Supplementary Note: Sequential variants of an antibody Fv against an antibiotic biosynthesis monooxygenase

The target was an antibiotic biosynthesis monooxygenase from a Saprospirales bacterium; the sequence shown may be one domain of it.

Target sequence: MIKRIVKLRIRLEEQETFKALFLQSKSTIQSFDCYHVECLQAIDNPYIFFTYSHWASVEALNEYRNSDEFATIWKKTKALFGDRAEAWSTEEVITRDNK

Starting antibody Fv, heavy and light chains each numbered sequentially from the first residue shown: VH: QVQLPESGPRLVKPSETLSLTCSVSGESINDLLVKYTWIRQHPGKGLEWIGNIKYKRTPYYSPSLKTRLTISIDTSKNQFYLRLNSATAADTAVYYCARASPLKSNGNILYAEMAVWGQGTTVTVSS VL: DIVMTQSPLSLPVTPGEPASISCRSSQSLLRSDGYNLLDWYLQKPGQSPQLLIYLASNRFSGVPDRFSGSGSGTYFTLKISRVEAEDVGVYYCMQSLQEPYTFGQGTKVEIK

The two are predicted to dock like this:
Amino acid sequence: MIKRIVKLRIRLEEQETFKALFLQSKSTIQSFDCYHVECLQAIDNPYIFFTYSHWASVEALNEYRNSDEFATIWKKTKALFGDRAEAWSTEEVITRDNK
Amino acid sequence: QVQLPESGPRLVKPSETLSLTCSVSGESINDLLVKYTWIRQHPGKGLEWIGNIKYKRTPYYSPSLKTRLTISIDTSKNQFYLRLNSATAADTAVYYCARASPLKSNGNILYAEMAVWGQGTTVTVSS
Amino acid sequence: DIVMTQSPLSLPVTPGEPASISCRSSQSLLRSDGYNLLDWYLQKPGQSPQLLIYLASNRFSGVPDRFSGSGSGTYFTLKISRVEAEDVGVYYCMQSLQEPYTFGQGTKVEIK
């Protein structure tokens, strides 16, 4: 199971456009065995957004990333950038605090 | 209400292709989240998952059948299919199609897996 | 593949008495969002299987409240509070955490 974090820097005038694009894209993304996806905005810096998503497997994530759907969504998203994006695919680290 | 009748030849000769159809009624095959599934049950045995497919997505196959197996959708006929090449007597079984119901909870995608089943069709592989 | 092991494999019951079936998985079925991807099915004699319980503890639509599911991780239980004659058949647990989806061997419930 994969947890993926994407940091996005979206021009301030494009924030509502980006939020709408995310909402429109959510069900398409989740059809690639993405069982959770959410969009977060930094409280102190509204320029910065994160997407946080959970994927059933590396194979599911790769099917999405190699899809025509991804290419379309990403092209529209890149058009809104104020600066480059960054992404990390992570696994959960087990901790003693049960969080 | 969704119904899933299975159809196809009841007798298949060894080495031939076992081909089954699941006809979907009560909904169209166009929802990206709905899963359609094939399951089989050998005489006197338990249930075996064969594979599943979503609209416009790569199907998943049981590893034991993967080299002989194709699952596909035809949206114009509102059907999905099972093809199992090089049939042997070991493929004699009742074949079921099924449908998973997608659920949403706090933005998560969950399933009531195989919430709807067809009535099953018996396929015998024999000379 | 995730191996699912049911116990008992045969369960003779007297109507009106409780019944309990256990299911153990070779690895945790707990998904990172906190849901256990474990279902229970009943196959009555001569019928297709039917969904009873999904996500370990949720009764499917139309399933009587005498059926309940519990458990988490690698150990799950289906309970019937008072068995009725119509509850005879073979009960299966199934995991859907990862493909291939896998069933338990089945538990045959019958009137003794």
């Amino acid at each position: 199971m994969i947890k993926r974090i994407v940091k996005l820097r979206i021009r301030l005038e494009e924030q509502e456009t980006f939020k709408a694009l995310f909402l429109q894209s959510k069900s398409t993304i989740q059809s690639f065995d993405c069982y959770h996806v959410e969009c977060l905005q930094a409280i102190d810096n509204p320029y910065i957004f994160f997407t946080y998503s959970h994927w059933a497997s590396v194979e599911a994530l790769n099917e999405y990333r190699n899809s025509d759907e991804f290419a379309t969504i990403w092209k529209k998203t890149k058009a809104l950038f104020g600066d480059r994006a960054e992404a990390w695919s992570t696994e959960e680290v087990i901790t003693r605090d049960n969080k | 209400q969704v119904q899933l009748p299975e159809s196809g030849p009841r007798l298949v000769k060894p080495s031939e292709t076992l081909s089954l159809t699941c006809s979907v009624s009560g909904e169209s095959i166009n929802d990206l989240l709905v899963k359609y599934t094939w399951i089989r049950q050998h005489p006197g045995k338990g249930l075996e998952w064969i594979g599943n497919i979503k609209y416009k997505r790569t199907p998943y196959y049981s590893p034991s059948l993967k080299t002989r197996l194709t699952i596909s959708i035809d949206t114009s006929k509102n059907q999905f299919y099972l093809r199992l090449n090089s049939a042997t007597a070991a493929d004699t079984a009742v074949y079921y199609c099924a449908r998973a119901s997608p659920l949403k909870s706090n933005g998560n995608i969950l399933y009531a897996e195989m919430a709807v089943w067809g009535q099953g069709t018996t396929v015998t592989v024999s000379s | 593949d995730i191996v699912m092991t049911q116990s008992p494999l045969s369960l003779p019951v007297t109507p009106g008495e409780p019944a309990s079936i256990s299911c153990r998985s070779s690895q945790s079925l707990l998904r990172s969002d906190g849901y256990n991807l474990l279902d229970w099915y009943l196959q009555k004699p001569g019928q297709s299987p039917q969904l009873l319980i999904y996500l370990a503890s949720n009764r499917f639509s139309g399933v009587p409240d005498r059926f309940s599911g519990s458990g988490s991780g690698t150990y799950f239980t289906l309970k019937i509070s008072r068995v009725e004659a119509e509850d005879v058949g073979v009960y299966y647990c199934m995991q859907s955490l990862q493909e291939p989806y896998t069933f338990g061997q089945g538990t045959k419930v019958e009137i003794k």

All structures were modelled, and every effect on binding reported here rests on a computed interface score and not on an experiment.

1. The mutation p.Ile109Leu was made in CDR-H3 of the heavy chain of the starting design, the first parent sequence. Heavy Ile109 packed against target Gln30 and Tyr35, and its backbone paired with that of target Tyr35. Our reading of p.Ile109Leu was a probable gain in affinity, and the variant became the new parent sequence. Heavy Leu109 kept all of these contacts. Elsewhere, heavy Leu33 gained packing on target Ser27 and the backbone of heavy Gly107 paired with that of target Val37, while a backbone hydrogen bond from heavy Thr58 to target Glu63 and the packing of heavy Asn108 on target His36 were lost. The added backbone pairing may have contributed, since the contacts of residue 109 itself did not change.

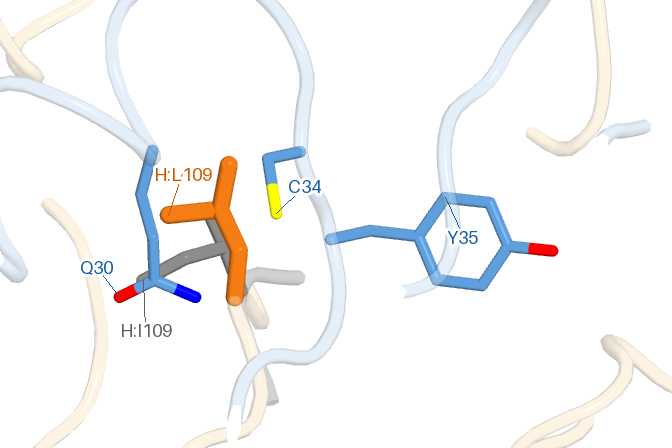
Close-up of heavy p.Ile109Leu with target Gln30, Cys34 and Tyr35; the old side chain is gray, the new one orange and the target's residues blue. In every panel, a dashed line is a polar contact in that particular model; the text counts only contacts that most of the models share.

2. The mutation p.Leu32Phe placed an aromatic ring in CDR-H1 of the heavy chain. In the parent sequence, heavy Leu32 made only slight contact with target Thr28 and Ser31. The short version for p.Leu32Phe was likely no change in predicted binding, and the parent sequence was retained. Heavy Phe32 still grazed target Ser31, and heavy Leu33 lost its packing on target Ser27. A larger hydrophobic side chain probably had little to gain beside a small, polar serine.

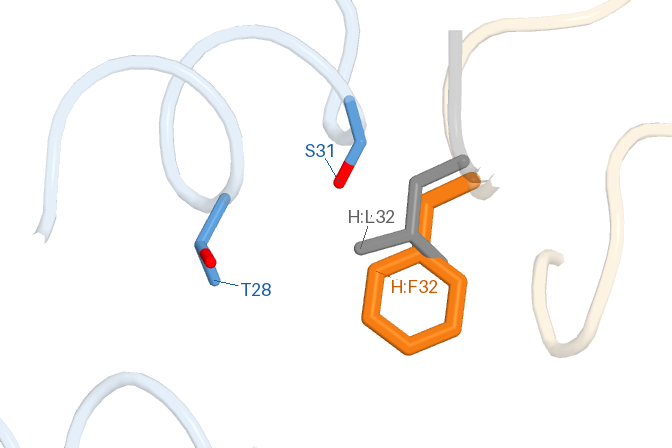
Close-up of heavy p.Leu32Phe with target Thr28 and Ser31.

3. Two heavy-chain mutations were combined: p.Thr58Met in CDR-H2 and p.Leu109Gln in CDR-H3. Heavy Thr58 hydrogen-bonded to target Glu63, whereas heavy Leu109 packed on target Gln30 and Tyr35 and paired through its backbone with target Tyr35. As a variant of the parent sequence, the double mutant was predicted to be a weaker binder of the target, and it was not carried forward. Heavy Met58 made only marginal contact with target Glu63. Heavy Gln109 kept the backbone pairing and the packing on target Tyr35 but lost target Gln30, and heavy Gly107 lost its backbone hydrogen bond to that same residue. Replacing a hydrophobic side chain with a polar one may have weakened the packing, but the pair did not show how much each mutation mattered.

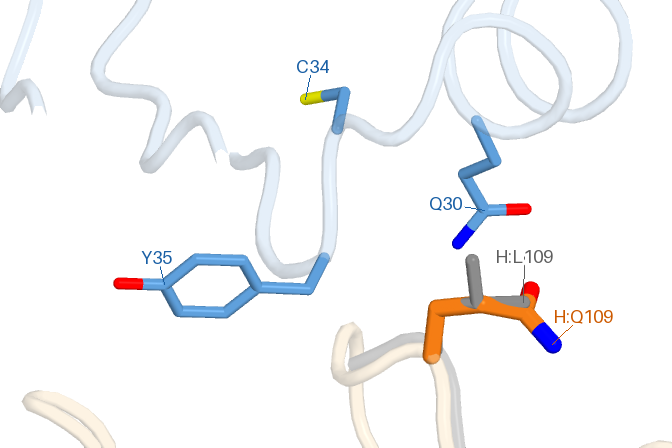
Close-up of heavy p.Leu109Gln with target Gln30, Cys34 and Tyr35.

4. The heavy-chain mutation p.Leu109Phe in CDR-H3 was combined with the light-chain mutation p.Ser32Leu in CDR-L1. Heavy Leu109 had the contacts described above, and light Ser32 hydrogen-bonded to target Tyr35 and His54. With p.Leu109Phe and p.Ser32Leu together, predicted binding weakened by a large margin, and the parent sequence was kept. The model no longer placed the complex reliably, so there were no new contacts to interpret. Leucine cannot form the side-chain hydrogen bonds of serine, and phenylalanine is bulkier than leucine; either change could have been harmful, and the result did not separate them.

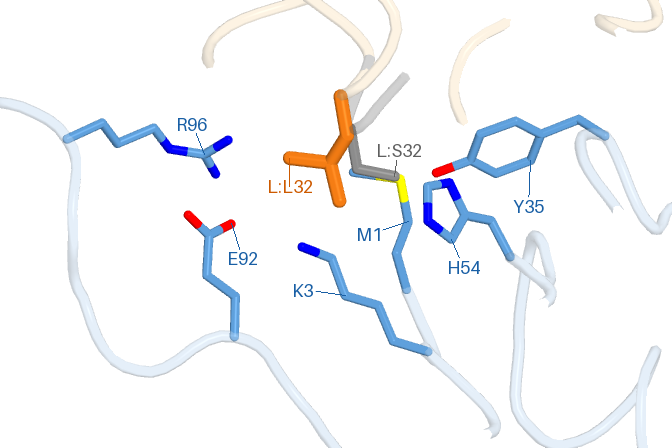
Close-up of light p.Ser32Leu with target Met1, Lys3, Tyr35, His54, Glu92 and Arg96.

5. The mutation p.Leu109Val shortened the same CDR-H3 side chain of the heavy chain. Heavy Leu109 packed on target Gln30 and Tyr35 and formed the backbone pairing with target Tyr35. For the p.Leu109Val variant, binding was expected to be on par with that of the parent sequence, which remained in place. Heavy Val109 preserved every one of those contacts, although heavy Leu33 lost its packing on target Ser27. A smaller hydrophobic residue was apparently sufficient to maintain the packing here.

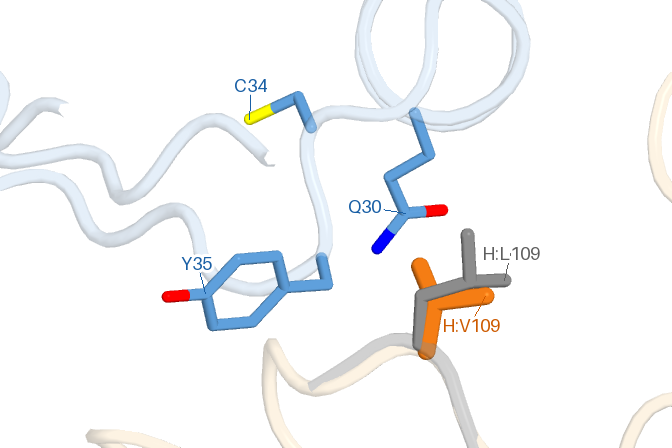
Close-up of heavy p.Leu109Val with target Gln30, Cys34 and Tyr35.

6. The mutation p.Lys54Asn removed a positive charge from CDR-H2 of the heavy chain. The side chain of heavy Lys54 hydrogen-bonded to the backbone of target Ser31 and formed a salt bridge with target Asp33. In the model, p.Lys54Asn rendered the binder far less sticky toward the target, and the parent sequence was retained. No trustworthy arrangement of the complex was obtained, so the new contacts remained unknown. The likely reason was the loss of the salt bridge, because asparagine is neutral and cannot replace it.

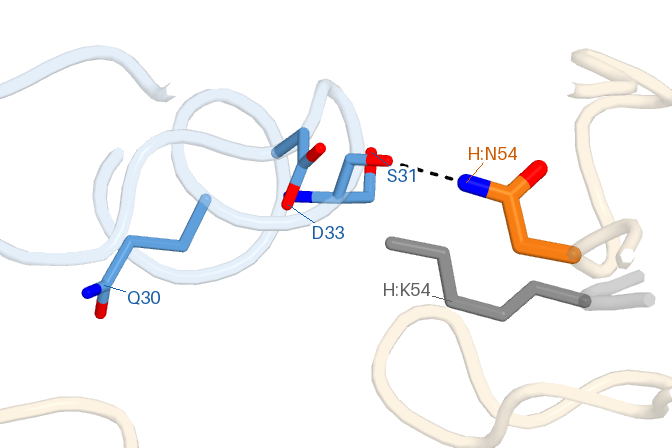
Close-up of heavy p.Lys54Asn with target Gln30, Ser31 and Asp33.

7. The mutation p.Thr58Leu replaced a polar residue in CDR-H2 of the heavy chain with a hydrophobic one. Heavy Thr58 hydrogen-bonded to target Glu63. Our reading of p.Thr58Leu was probably no real difference in affinity, and the parent sequence stood. Heavy Leu58 had only slight contact with target Glu63, while heavy Gly107 gained a backbone hydrogen bond to target His36. The hydrogen bond from residue 58 therefore seemed to contribute little, or its loss was offset elsewhere.

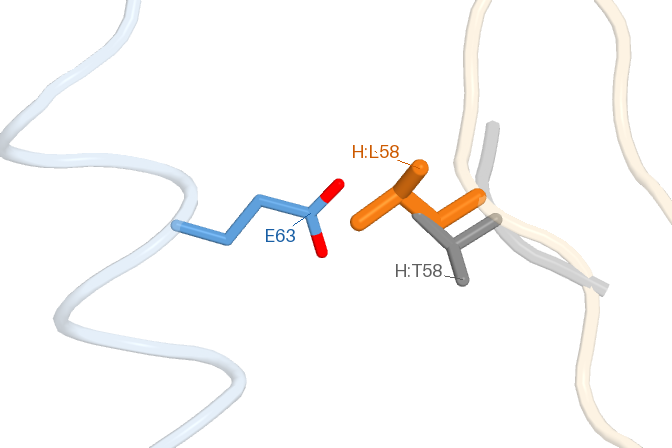
Close-up of heavy p.Thr58Leu with target Glu63.

8. The mutation p.Gly107His gave a side chain to a CDR-H3 position of the heavy chain that had none. Heavy Gly107 worked through its backbone alone, with a hydrogen bond to target Gln30 and a pairing with the backbone of target Val37. The short version for p.Gly107His was likely better binding, as predicted, and this variant became the parent sequence. Heavy His107 kept the pairing with target Val37 and packed on target Glu38, and the backbone of neighbouring heavy Asn106 gained a hydrogen bond to target Lys26. The bond to target Gln30 was lost. A polar ring that can carry positive charge probably suited the acidic glutamate.

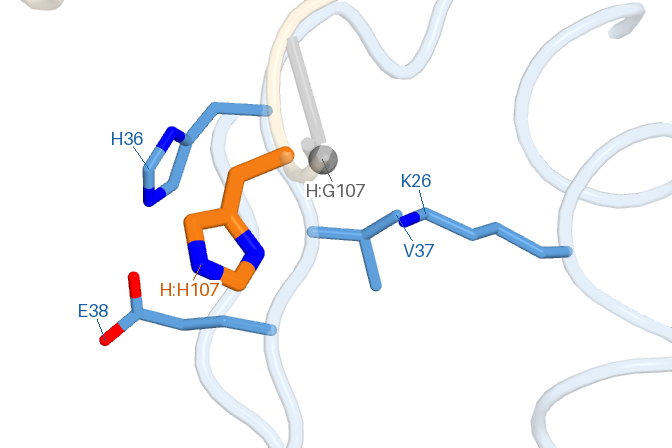
Close-up of heavy p.Gly107His with target Lys26, His36, Val37 and Glu38.

9. The heavy-chain mutation p.Tyr60Asp in CDR-H2 was combined with the light-chain mutation p.Ser32Arg in CDR-L1. Heavy Tyr60 hydrogen-bonded to and packed on target Asp33; light Ser32 hydrogen-bonded to target Tyr35 and His54. As a variant of the parent sequence, this double mutant was predicted to be a weaker binder of the target, and it was set aside. Heavy Asp60 kept no lasting contact with the target. Light Arg32 packed on target Met1 and formed a salt bridge with target Glu92, but the serine's hydrogen bonds were gone. Repulsion between heavy Asp60 and target Asp33, both negatively charged, was a plausible cause, though the contribution of light Arg32 could not be separated.

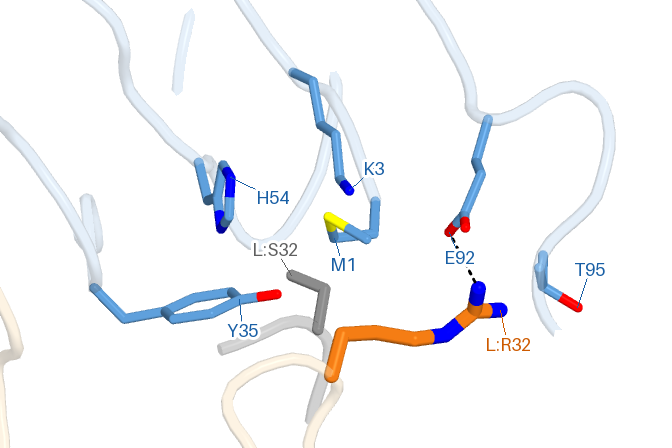
Close-up of light p.Ser32Arg with target Met1, Lys3, Tyr35, His54, Glu92 and Thr95.

10. Two heavy-chain mutations were combined: p.Tyr60Lys in CDR-H2 and p.Ala115Gly in CDR-H3. Heavy Tyr60 had the same contacts with target Asp33 as before, and heavy Ala115 had no lasting contact with the target. With p.Tyr60Lys and p.Ala115Gly, binding was predicted to improve, and the double mutant became the parent sequence. Heavy Lys60 formed a salt bridge with target Asp33, while heavy Gly115 remained without contact. The opposite charges offered a likely reason for the gain, but an indirect effect of p.Ala115Gly was not excluded.

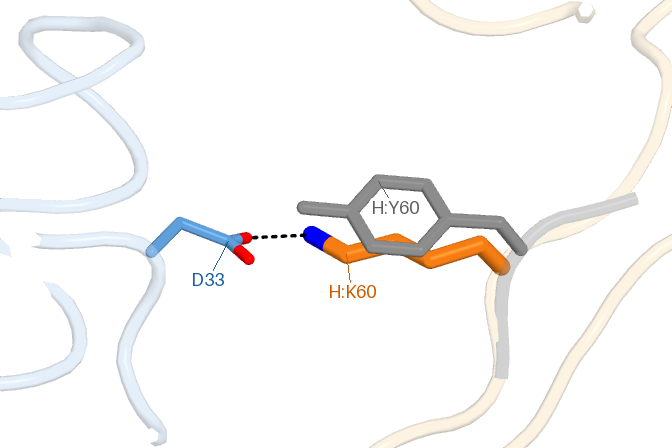
Close-up of heavy p.Tyr60Lys with target Asp33.

11. The mutation p.Arg31Met removed a positive charge from CDR-L1 of the light chain. Light Arg31 packed on target Tyr35. For the p.Arg31Met variant, binding was expected to be weaker than that of the parent sequence, which was kept. Light Met31 still packed on target Tyr35, but its neighbours lost their contacts: light Ser32 its hydrogen bonds to target Tyr35 and His54, and light Asp33 its packing on target Tyr35. The loss of those polar contacts probably explained the result better than any change at residue 31 itself.

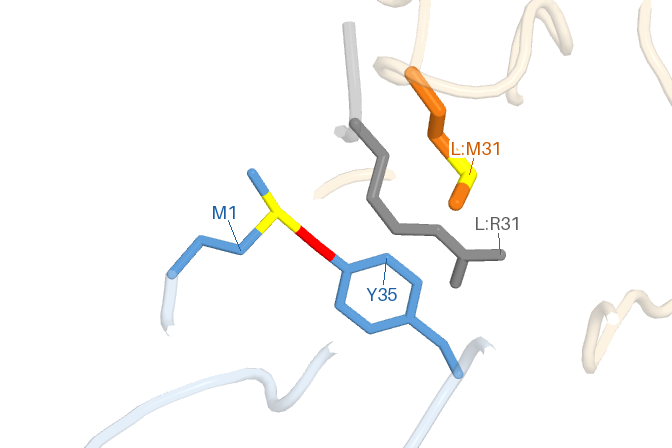
Close-up of light p.Arg31Met with target Met1 and Tyr35.

12. The mutation p.Thr58Ser trimmed a CDR-H2 side chain of the heavy chain while keeping its hydroxyl group. Heavy Thr58 hydrogen-bonded to target Glu63. In the model, p.Thr58Ser rendered the binder no more or less sticky toward the target, and the parent sequence was unchanged. Heavy Ser58 made only slight contact with target Glu63. The hydrogen bond again appeared dispensable.

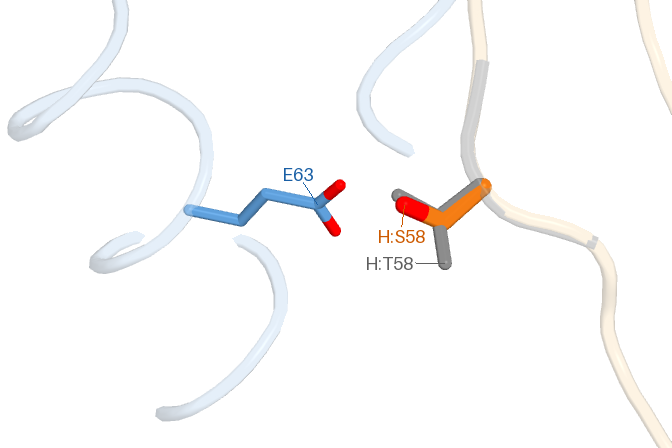
Close-up of heavy p.Thr58Ser with target Glu63.

13. The mutation p.Leu33Ile exchanged one hydrophobic side chain for an isomer in CDR-H1 of the heavy chain. Heavy Leu33 packed on target Ser27, Gln30 and Ser31. Our reading of p.Leu33Ile was a probable loss in affinity, and the parent sequence was retained. Heavy Ile33 still packed on target Gln30 and Ser31 but no longer on target Ser27. That loss alone was a doubtful explanation, because the p.Leu32Phe and p.Leu109Val variants had also lost this contact at no predicted cost.

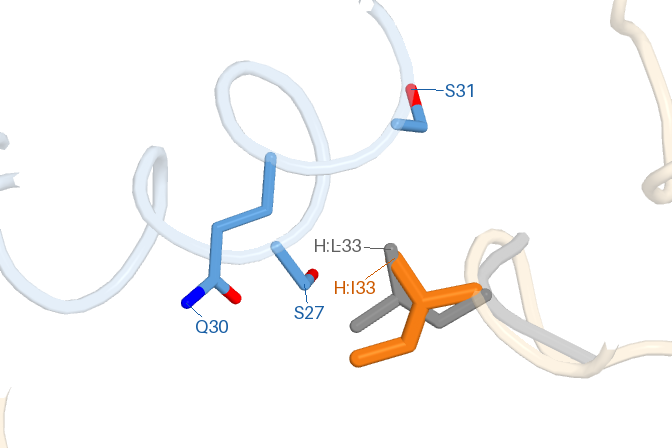
Close-up of heavy p.Leu33Ile with target Ser27, Gln30 and Ser31.

14. The heavy-chain mutation p.Leu33Tyr in CDR-H1 was combined with the light-chain mutation p.Ser32Asn in CDR-L1. Heavy Leu33 packed on target Ser27, Gln30 and Ser31, and light Ser32 hydrogen-bonded to target Tyr35 and His54. The short version for this pair was likely much worse binding, as predicted, and the parent sequence was kept. The complex could not be modelled dependably, so no new contacts could be read. Both replacements were larger than the originals, which may have disturbed the fit, but the two effects were not separated.

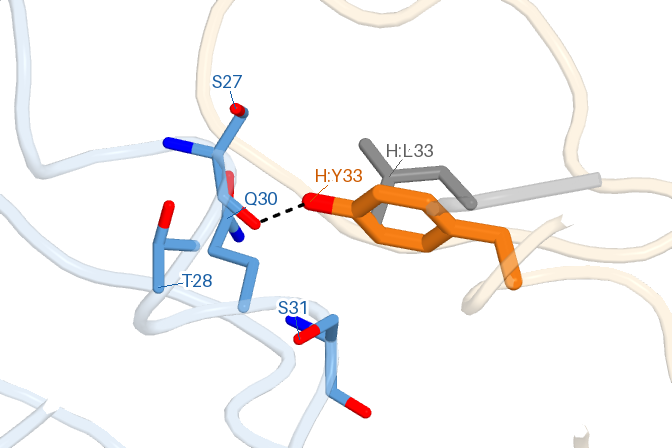
Close-up of heavy p.Leu33Tyr with target Ser27, Thr28, Gln30 and Ser31.

15. The mutation p.Leu30Met exchanged one hydrophobic residue for another in CDR-L1 of the light chain. Light Leu30 had no lasting contact with the target. As a variant of the parent sequence, p.Leu30Met was predicted to be an equally effective binder of the target, and it was not adopted. Light Met30 also made no lasting contact, consistent with a position away from the interface.

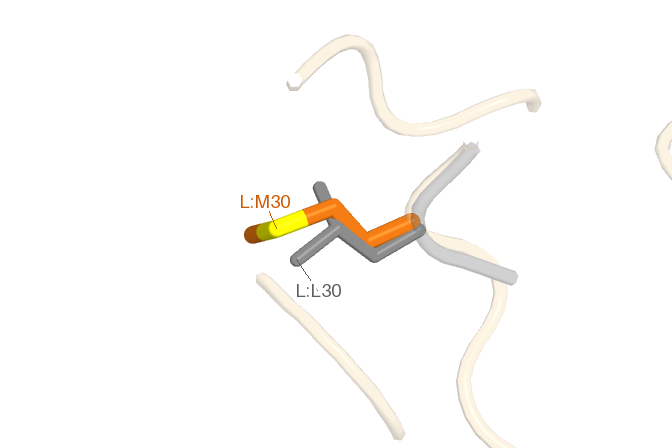
Close-up of light p.Leu30Met, with no target residue close enough to be drawn.

The best design overall carried heavy p.Ile109Leu, p.Gly107His, p.Tyr60Lys and p.Ala115Gly, and was predicted to bind far better than the starting design.

Final design, heavy and light chains: VH: QVQLPESGPRLVKPSETLSLTCSVSGESINDLLVKYTWIRQHPGKGLEWIGNIKYKRTPKYSPSLKTRLTISIDTSKNQFYLRLNSATAADTAVYYCARASPLKSNHNLLYAEMGVWGQGTTVTVSS VL: DIVMTQSPLSLPVTPGEPASISCRSSQSLLRSDGYNLLDWYLQKPGQSPQLLIYLASNRFSGVPDRFSGSGSGTYFTLKISRVEAEDVGVYYCMQSLQEPYTFGQGTKVEIK

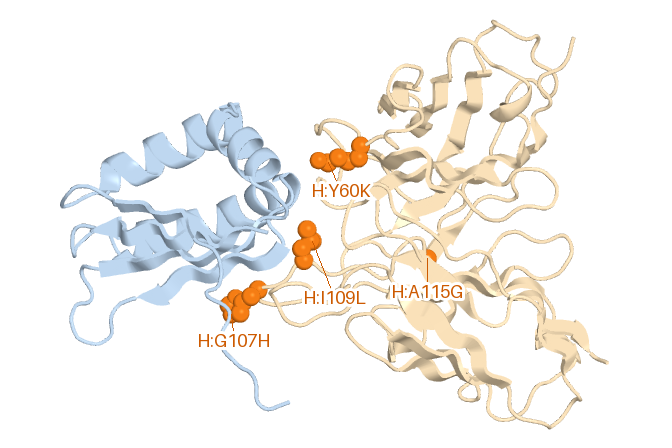
The whole final complex, with the target in pale blue, the binder in pale orange and the side chains that differ from the starting design as orange spheres.

Taken together, the predictions favoured positive charge in CDR-H2 facing target Asp33. Heavy Lys54 should be kept, and lysine appeared to suit heavy position 60, where aspartate should be avoided; both results at position 60 came from paired mutations. In CDR-H3, histidine was favoured at heavy position 107, beside target Glu38, and a compact hydrophobic residue at position 109, against target Gln30 and Tyr35. Leucine and valine were predicted to be equivalent there, whereas glutamine and phenylalanine appeared only in weaker double mutants. In CDR-H1, leucine was favoured at heavy position 33 over isoleucine and, less certainly, tyrosine. In CDR-L1, light Arg31 was worth keeping, as was the small, hydrogen-bonding light Ser32, although its replacements were tested only in combination. Heavy position 58 tolerated leucine and serine, so its contact with target Glu63 offered little to build on.